# Redesigning a nanobody against a Leptospirillum HEPN domain

The surface this nanobody covered on its target, a HEPN domain-containing protein from Leptospirillum, was mostly helical, with some loop at its margins. It presented aromatic rings interspersed with polar and charged side chains.

Target sequence: MPNSTDHLRYAEKHESFSNYLITQNIYLGWAITGLFYAAIHYIEAFLATVNIHSSQHRTRDSIIAENENLREVFLDFQELKNDSTQARYYGSEFTSDIVQERLENLQSLKSHILSLTK

Starting nanobody: QVQLVESGGGLVQAGGSLRLSCAASGYTDSIFFMGWFRQAPGKEREGVAAMILLEDAPLYADSVKGRFTISRDKGKNTVYLQMDSLKPEDTATYYCAAILVDEAGGFTDQWGQGTQVTVSS

Here is the predicted structure of the unmutated complex.
């Protein structure tokens, strides 16, 4: 099972992957999907420090919404999740402006998470 | 240091199916992403389908969703592209590509030599 340090490393890999795709100015839906996976791993890095795990009975969304340390990033997380779902399943084209907004969502979430895990 | 070899291309009638394979060899532990890109004569190369290997997460271009399926054999460092309901506009050279992460965290890409897919009316 990945520990907090593993999750931070995975988050950084996904973030760097998405930035690479963005610099190519193609595959923007794929870049947004990478940003979403980065956000997941930032969240899981914090959850690992407090030994919280999602399950069929307690989803990641509900954990984020209910946790006093995480609820602040719930909207950022949901925007990334929704656009990742659109990119993977519903055939949406994304503009560079939308991708920039999702980058800002990730950076806000990342900054908050890093403040919690120090 | 990673080599990619594509196979499975050919000539098929519209509505038909083909299955492409891409086998990776060499320092395959560095592979973060594997996928398929295509290029028709006179057109820019475009992404078709790919997988983020850490997540087992498939990614698709809008033009192929519902018709193409990417999968992998985790034990063999091989990705497959099942192409169903093929259309003449799918005609292109299909390239396997991988994005590698090095020990310093930098990304590089590797490309196969390509396999021709021709879909006739």
């Amino acid at each position: 099972m990945p520990n907090s340090t593993d999750h931070l490393r995975y988050a950084e890999k996904h973030e760097s992957f998405s930035n690479y795709l963005i610099t190519q100015n193609i595959y923007l839906g794929w870049a947004i999907t990478g940003l979403f996976y980065a956000a997941i791993h930032y969240i899981e890095a914090f959850l690992a420090t407090v030994n919280i795990h999602s399950s069929q009975h307690r989803t990641r969304d509900s954990i984020i919404a209910e946790n006093e340390n995480l609820r602040e990033v719930f909207l950022d997380f949901q925007e990334l999740k929704n656009d990742s779902t659109q990119a993977r399943y519903y055939g949406s084209e994304f503009t560079s402006d939308i991708v920039q907004e999702r980058l800002e969502n990730l950076q806000s979430l990342k900054s908050h998470i890093l403040s919690l895990t120090k | 240091q990673v080599q990619l070899v594509e196979s499975g291309g050919g000539l098929v009638q519209a509505g038909g199916s083909l299955r492409l394979s891409c086998a990776a060899s060499g320092y395959t532990d560095s592979i973060f992403f594997m996928g398929w890109f295509r290029q028709a004569p006179g057109k820019e190369r475009e992404g078709v389908a790919a997988m983020i290997l850490l997540e087992d997460a498939p990614l698709y271009a809008d033009s192929v969703k519902g018709r193409f399926t990417i999968s992998r054999d985790k034990g063999k460092n091989t990705v497959y592209l099942q192409m169903d309901s093929l259309k003449p506009e799918d005609t292109a050279t299909y390239y396997c590509a991988a994005i590698l992460v090095d020990e310093a965290g930098g990304f590089t890409d590797q490309w196969g030599q390509g396999t021709q897919v021709t879909v006739s009316s």

All structures and binding effects described here were computed, not measured. Residues are numbered sequentially along each chain, without an antibody numbering scheme. Every mutation was in the binder and was made on the incumbent, the best design so far.

## Trial 1

F32L and F33Y altered CDR1, whose phenylalanines met target K13, H14 and F17, and F17 and W30, respectively. A57W enlarged a CDR2 residue facing target Y37. The variant was predicted to bind far worse. It yielded no reliable complex, so the cause could not be traced.

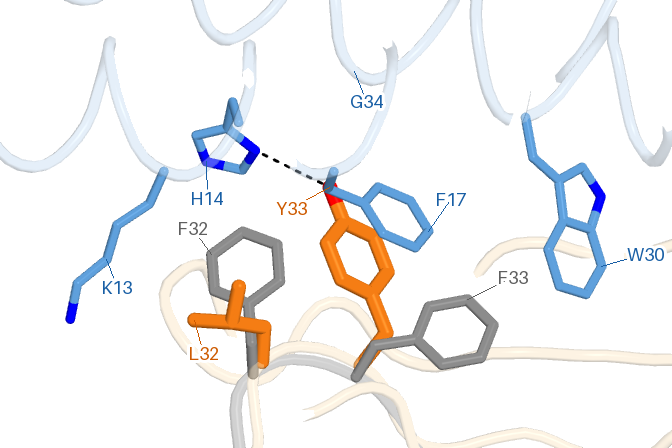
F33Y and F32L near target K13, H14, F17 and W30, with old side chains gray, new ones orange and target residues blue. Only one of the repeated predictions is pictured each time, with dashes for its possible hydrogen bonds; the text follows the consensus of the predictions, so the two can differ.

## Trial 2

F33L replaced the ring lying against target F17 and W30, while D109E lengthened a CDR3 acid hydrogen-bonded to target Y20. The pair was predicted to strengthen binding and became the incumbent. L33 retained only F17, E109 merely grazed Y20, and binder I52 loosened from F17. These thinner contacts did not explain the gain.

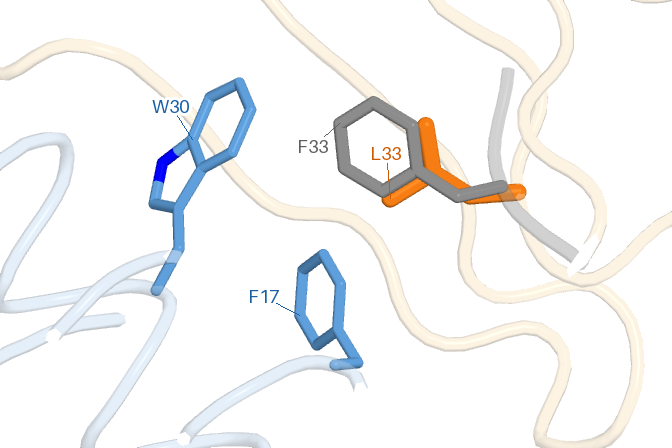
F33L beside target F17 and W30.

## Trial 3

A57V and L59S changed CDR2 residues resting on target Y37 and on W30 and T33, respectively. G105E added charge where CDR3 brushed target S16. This design ranked far worse. V57 additionally reached R88, but S59 lost T33, E105 found no stable partner, and binder G47 lost its backbone hydrogen bond to target Y27. Serine may have covered too little of the W30 patch.

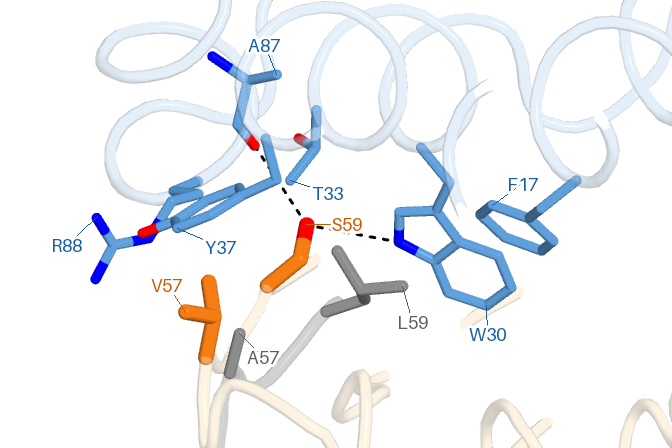
L59S and A57V among target W30, T33, Y37 and R88.

## Trial 4

E55F removed a CDR2 carboxylate that hydrogen-bonded to target H14 and H41 and lay along Y37. V101Q changed a CDR3 residue skimming target K13. Together they were expected to hurt badly. No dependable pose emerged, plausibly because phenylalanine cannot replace the hydrogen bonds to the histidines.

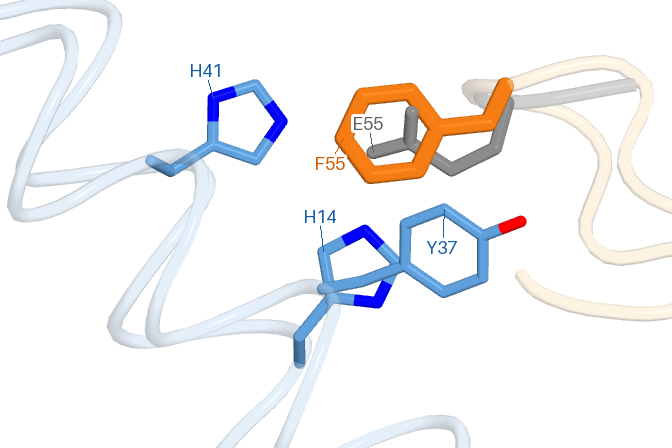
E55F facing target H14, Y37 and H41.

## Trial 5

Three mutations fell in CDR2: A50M against target W30, I52V loosely near H14, F17 and Y37, and L54A against Y10. The prediction was for much weaker binding. M50 still met W30, but V52 only brushed H14, A54 lost Y10, and binder L59 left target T33. Trimming two side chains probably sacrificed hydrophobic coverage, though methionine could also have crowded its neighbors.

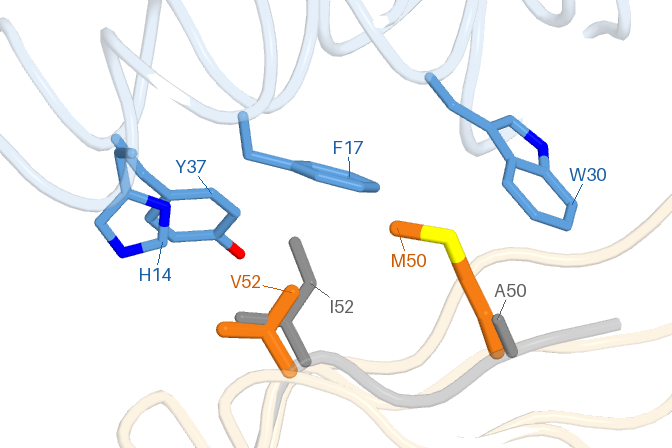
A50M and I52V near target H14, F17, W30 and Y37.

## Trial 6

F32L removed the ring spanning target K13, H14 and F17. It came with G105F, near target S16, and F107Y, against target Y20. The combination was predicted to be deleterious. F105 reached E12 and Y107 kept Y20, but L32 held only F17, suggesting that leucine covered this stretch of helix less well.

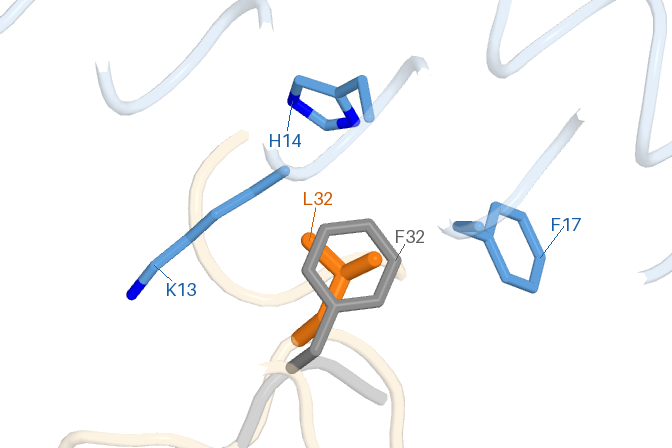
F32L alongside target K13, H14 and F17.

## Trial 7

L54Y put a ring where leucine met target Y10. V101T and E109D changed residues lightly touching target K13 and Y20, respectively. The variant ranked worse. Y54 and T101 preserved their predecessors' contacts, whereas D109 had no lasting partner. The shorter acid may have reached Y20 less easily, although it had bonded there in the starting design.

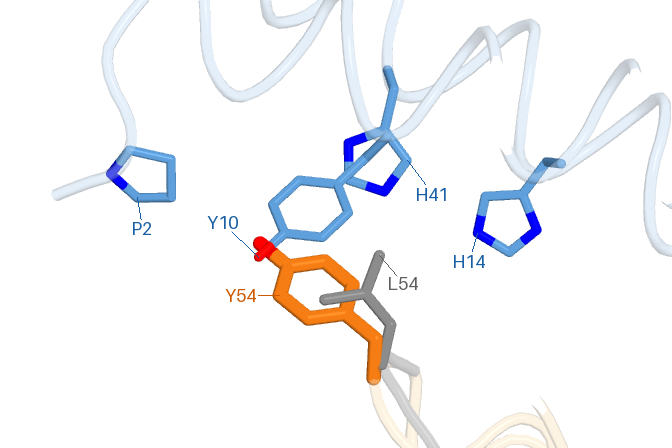
L54Y with target Y10, H14 and H41.

## Trial 8

F32R replaced the ring on target K13, H14 and F17, E55N neutralized the partner of H14 and H41, and L59W enlarged the residue on W30 and T33. They were predicted to weaken binding sharply. The complex could not be modelled with confidence, and with three contact sites disturbed, none could be singled out.

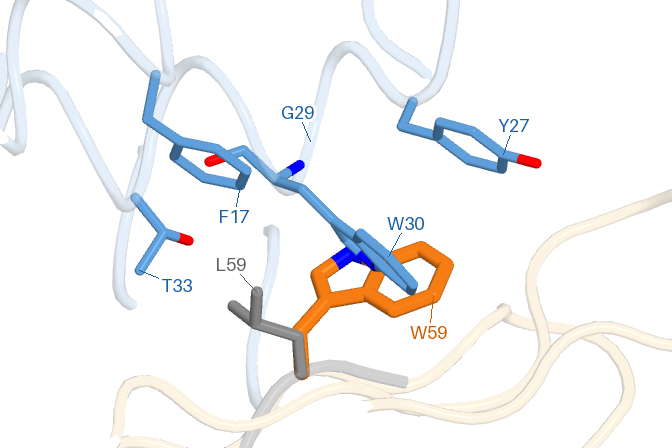
L59W near target F17, W30 and T33, with the variant superimposed on the earlier design's pose.

## Trial 9

F32H made the ring beside target K13, H14 and F17 polar, A50S added a hydroxyl against W30, and E55R reversed the charge at H14 and H41. This set ranked far below the incumbent. No trustworthy pose was found. Arginine, a bulky hydrogen-bond donor, was probably a poor substitute for an acid that could accept bonds from the histidines.

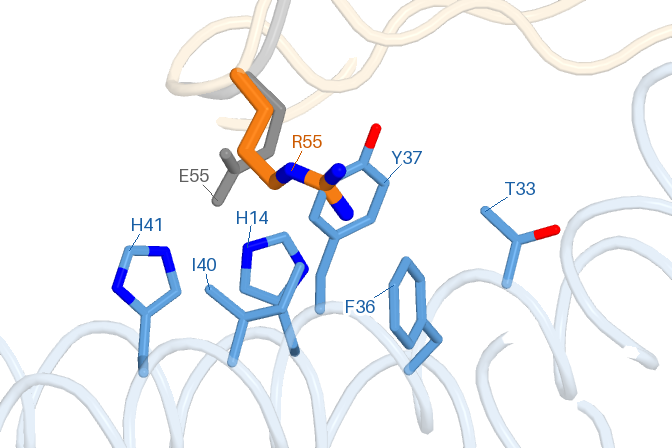
E55R near target H14, Y37 and H41, with the variant overlaid on the earlier design's pose.

## Trial 10

I52R introduced charge at a residue grazing target H14, F17 and Y37. L59T shortened the side chain on target W30 and T33, and G105E added an acid near S16. Predicted binding was far worse. The binder's placement was uncertain, but arginine among those rings could have been costly to bury.

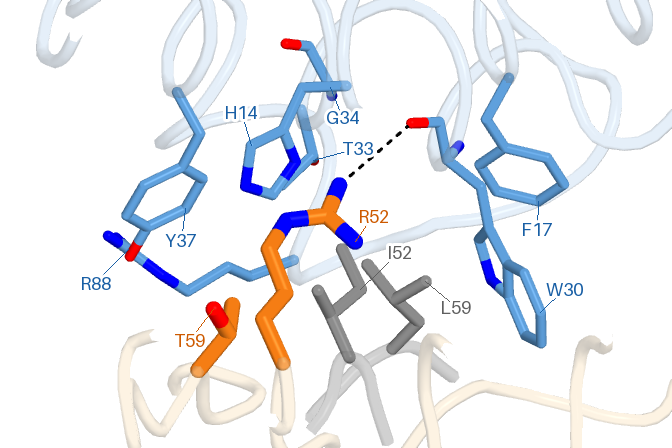
I52R and L59T amid target H14, F17, W30, T33 and Y37.

## Trial 11

L54T and L59F replaced the leucines on target Y10 and on W30 and T33, respectively. The pair was predicted to be strongly deleterious. T54 left Y10 and only skimmed H14. F59 kept its partners and added R88, but the pose shifted, and binder G47 and K65 lost hydrogen bonds to target Y27 and A87. The larger ring may have displaced the framework.

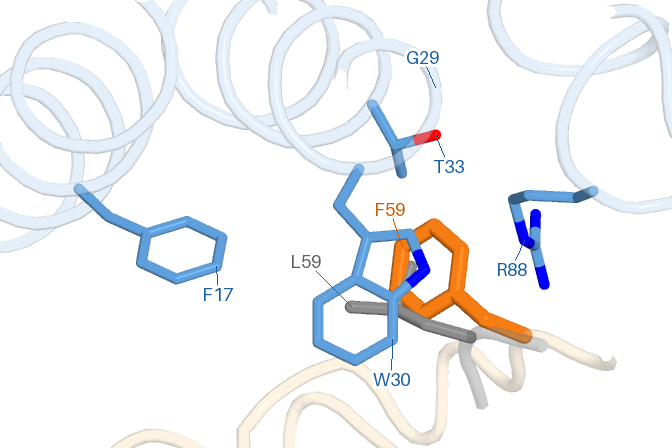
F59, from mutation L59F, near target W30, T33 and R88.

## Trial 12

L54Y returned at the contact with target Y10, now with E103S and G105Q, at CDR3 positions brushing target R9 and K13, and S16, respectively. The set was predicted to be neutral, and the incumbent stayed. Y54 touched both Y10 and H41, S103 grazed E12, and Q105 made no steady contact. Tyrosine thus seemed tolerable, pointing toward its companions as the cause in trial 7.

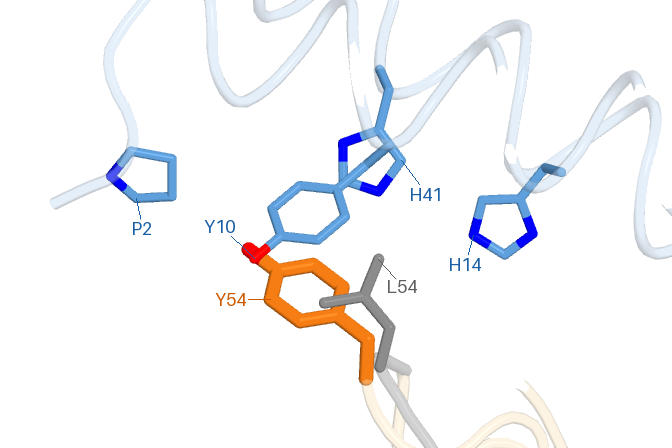
L54Y near target Y10 and H41.

## Trial 13

E55T shortened and neutralized the partner of target H14 and H41, while P58D replaced a proline just touching target R88. A large drop in binding was predicted. There was no reliable pose to inspect. Losing the carboxylate was again a plausible cause, though removing proline could also have loosened CDR2.

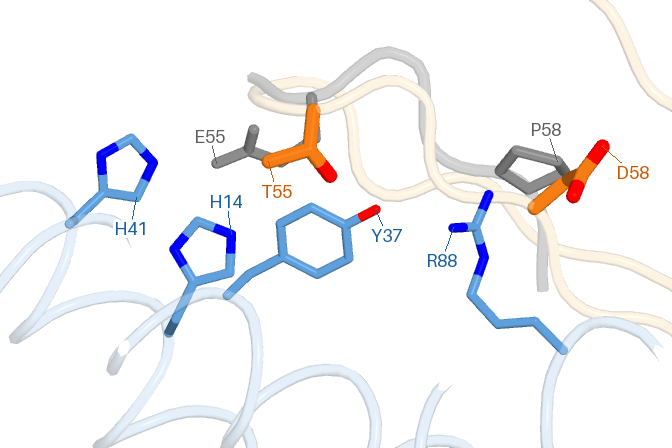
E55T and P58D near target H14, Y37, H41 and R88.

## Trial 14

S30D and A104S changed binder residues with no stable target contact, and G105L added a side chain near target S16. The variant was predicted to bind better and took over as incumbent. D30 and S104 remained unengaged, but L105 lay against target E12 and K13, and binder V101 gained a backbone hydrogen bond to K13. CDR3 may have settled more closely onto the helix, though no mutation was isolated.

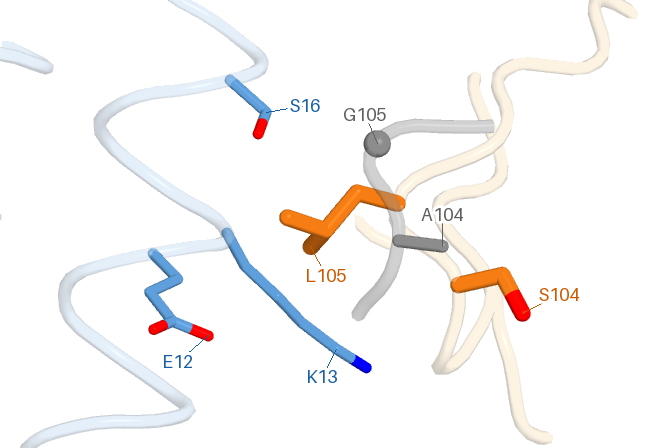
G105L and A104S beside target E12, K13 and S16.

## Trial 15

E55D shortened the acid bonded to target H14 and H41, A57V enlarged the residue on Y37, and F107V removed a ring touching S16, F17 and Y20. The three were expected to help and were carried forward. D55 kept both histidine bonds, V57 kept Y37, and V107 kept S16 and Y20. Binder F37, I99 and E109 gained contact with target W30, F17 and Y20, respectively, while L105 lost E12 and K13. The smaller side chains perhaps allowed closer seating.

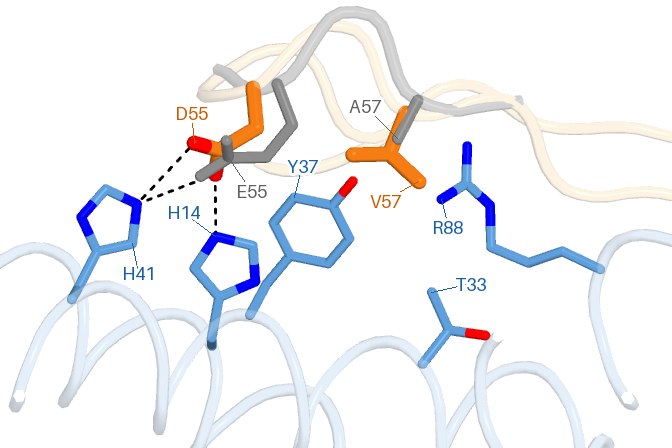
E55D and A57V near target H14, Y37 and H41.

## Trial 16

F32N removed the ring on target K13, H14 and F17, L54E put an acid at Y10, and V57Y enlarged the residue on Y37. The result ranked far worse. N32 kept only F17, Y57 spread to T33 and R88, and E54 left Y10 to take over the histidine bonds from binder D55. Even a new salt bridge from binder D30 to target K13 apparently could not offset the lost hydrophobic contacts.

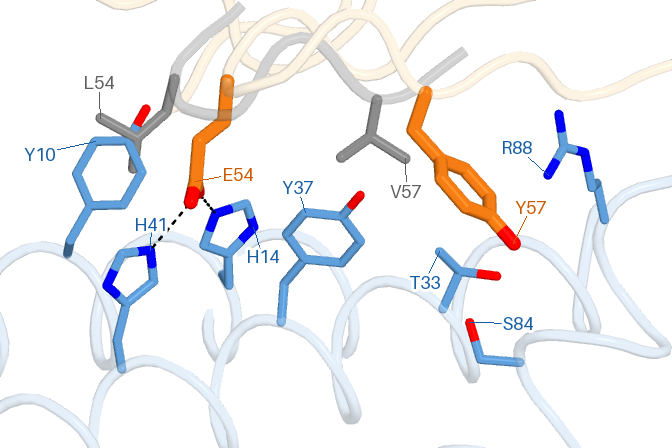
V57Y and L54E among target Y10, H14, T33, Y37, H41 and R88.

## Trial 17

A50D placed a charge against target W30, L59I reshaped the residue on W30 and T33, and I99L altered a CDR3 contact with F17. These were predicted to weaken binding greatly. No credible complex formed in the model. Burying aspartate against tryptophan seemed the likeliest problem, the other mutations being conservative.

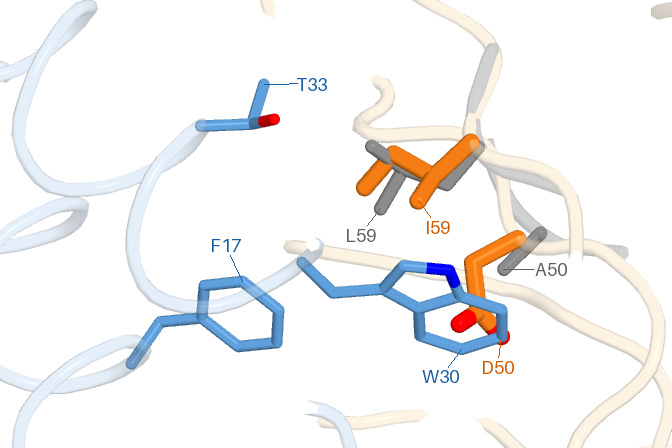
L59I and A50D near target F17, W30 and T33, with the variant placed on the earlier design's pose.

## Trial 18

L33F restored the ring beside target F17, V57G removed the side chain on Y37, and E109K reversed the charge hydrogen-bonded to Y20. The variant was predicted to bind much worse. F33 regained W30, but G57 and K109 only grazed their partners, and binder Y60 lost its backbone hydrogen bond to W30. Those losses probably outweighed the added aromatic contact.

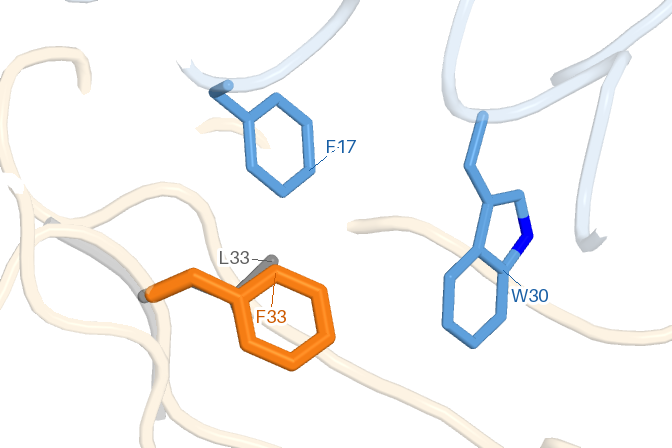
L33F beside target F17 and W30.

## The final design and the target's preferences

The best design came from trial 15 and carried S30D, F33L, E55D, A57V, A104S, G105L, F107V and D109E. It was predicted to bind far better than the start, with a confidently modelled interface.

Final nanobody: QVQLVESGGGLVQAGGSLRLSCAASGYTDDIFLMGWFRQAPGKEREGVAAMILLDDVPLYADSVKGRFTISRDKGKNTVYLQMDSLKPEDTATYYCAAILVDESLGVTEQWGQGTQVTVSS

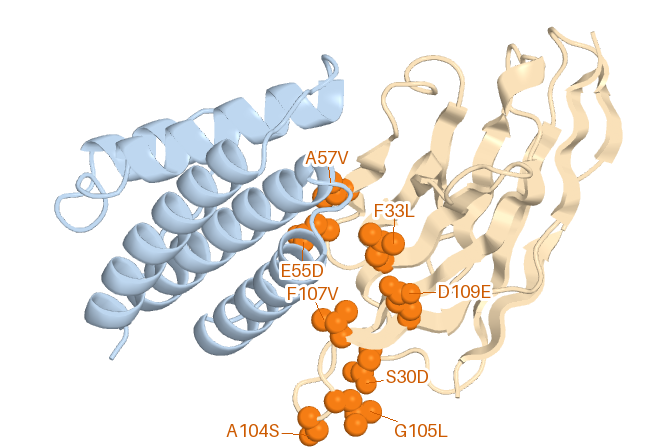
The whole final complex, with the target pale blue, the binder pale orange and side chains differing from the start as orange spheres.

Because mutations came in groups, preferences at single positions remained inferences. The predictions favored an acid at binder position 55, aspartate or glutamate, facing target H14 and H41. Around it they favored hydrophobic coverage: F32 across target K13, H14 and F17, L33 and I99 on F17, leucine or possibly tyrosine at 54 on Y10, and alanine or valine at 57 on Y37.

Target W30 was best served by compact A50 and L59, supported by framework F37. Target Y20 was well matched by V107 and the hydrogen bond from E109. The favored pose also kept hydrogen bonds involving backbone atoms between binder G47, Y60, K65 and V101 and target Y27, W30, A87 and K13, respectively.

The predictions argued against losing the acid at 55, replacing F32 or L59, shrinking L54, or putting charge at 50 or 52. Extra contacts from bulkier residues were no guarantee of better predicted binding, especially when existing hydrogen bonds were lost.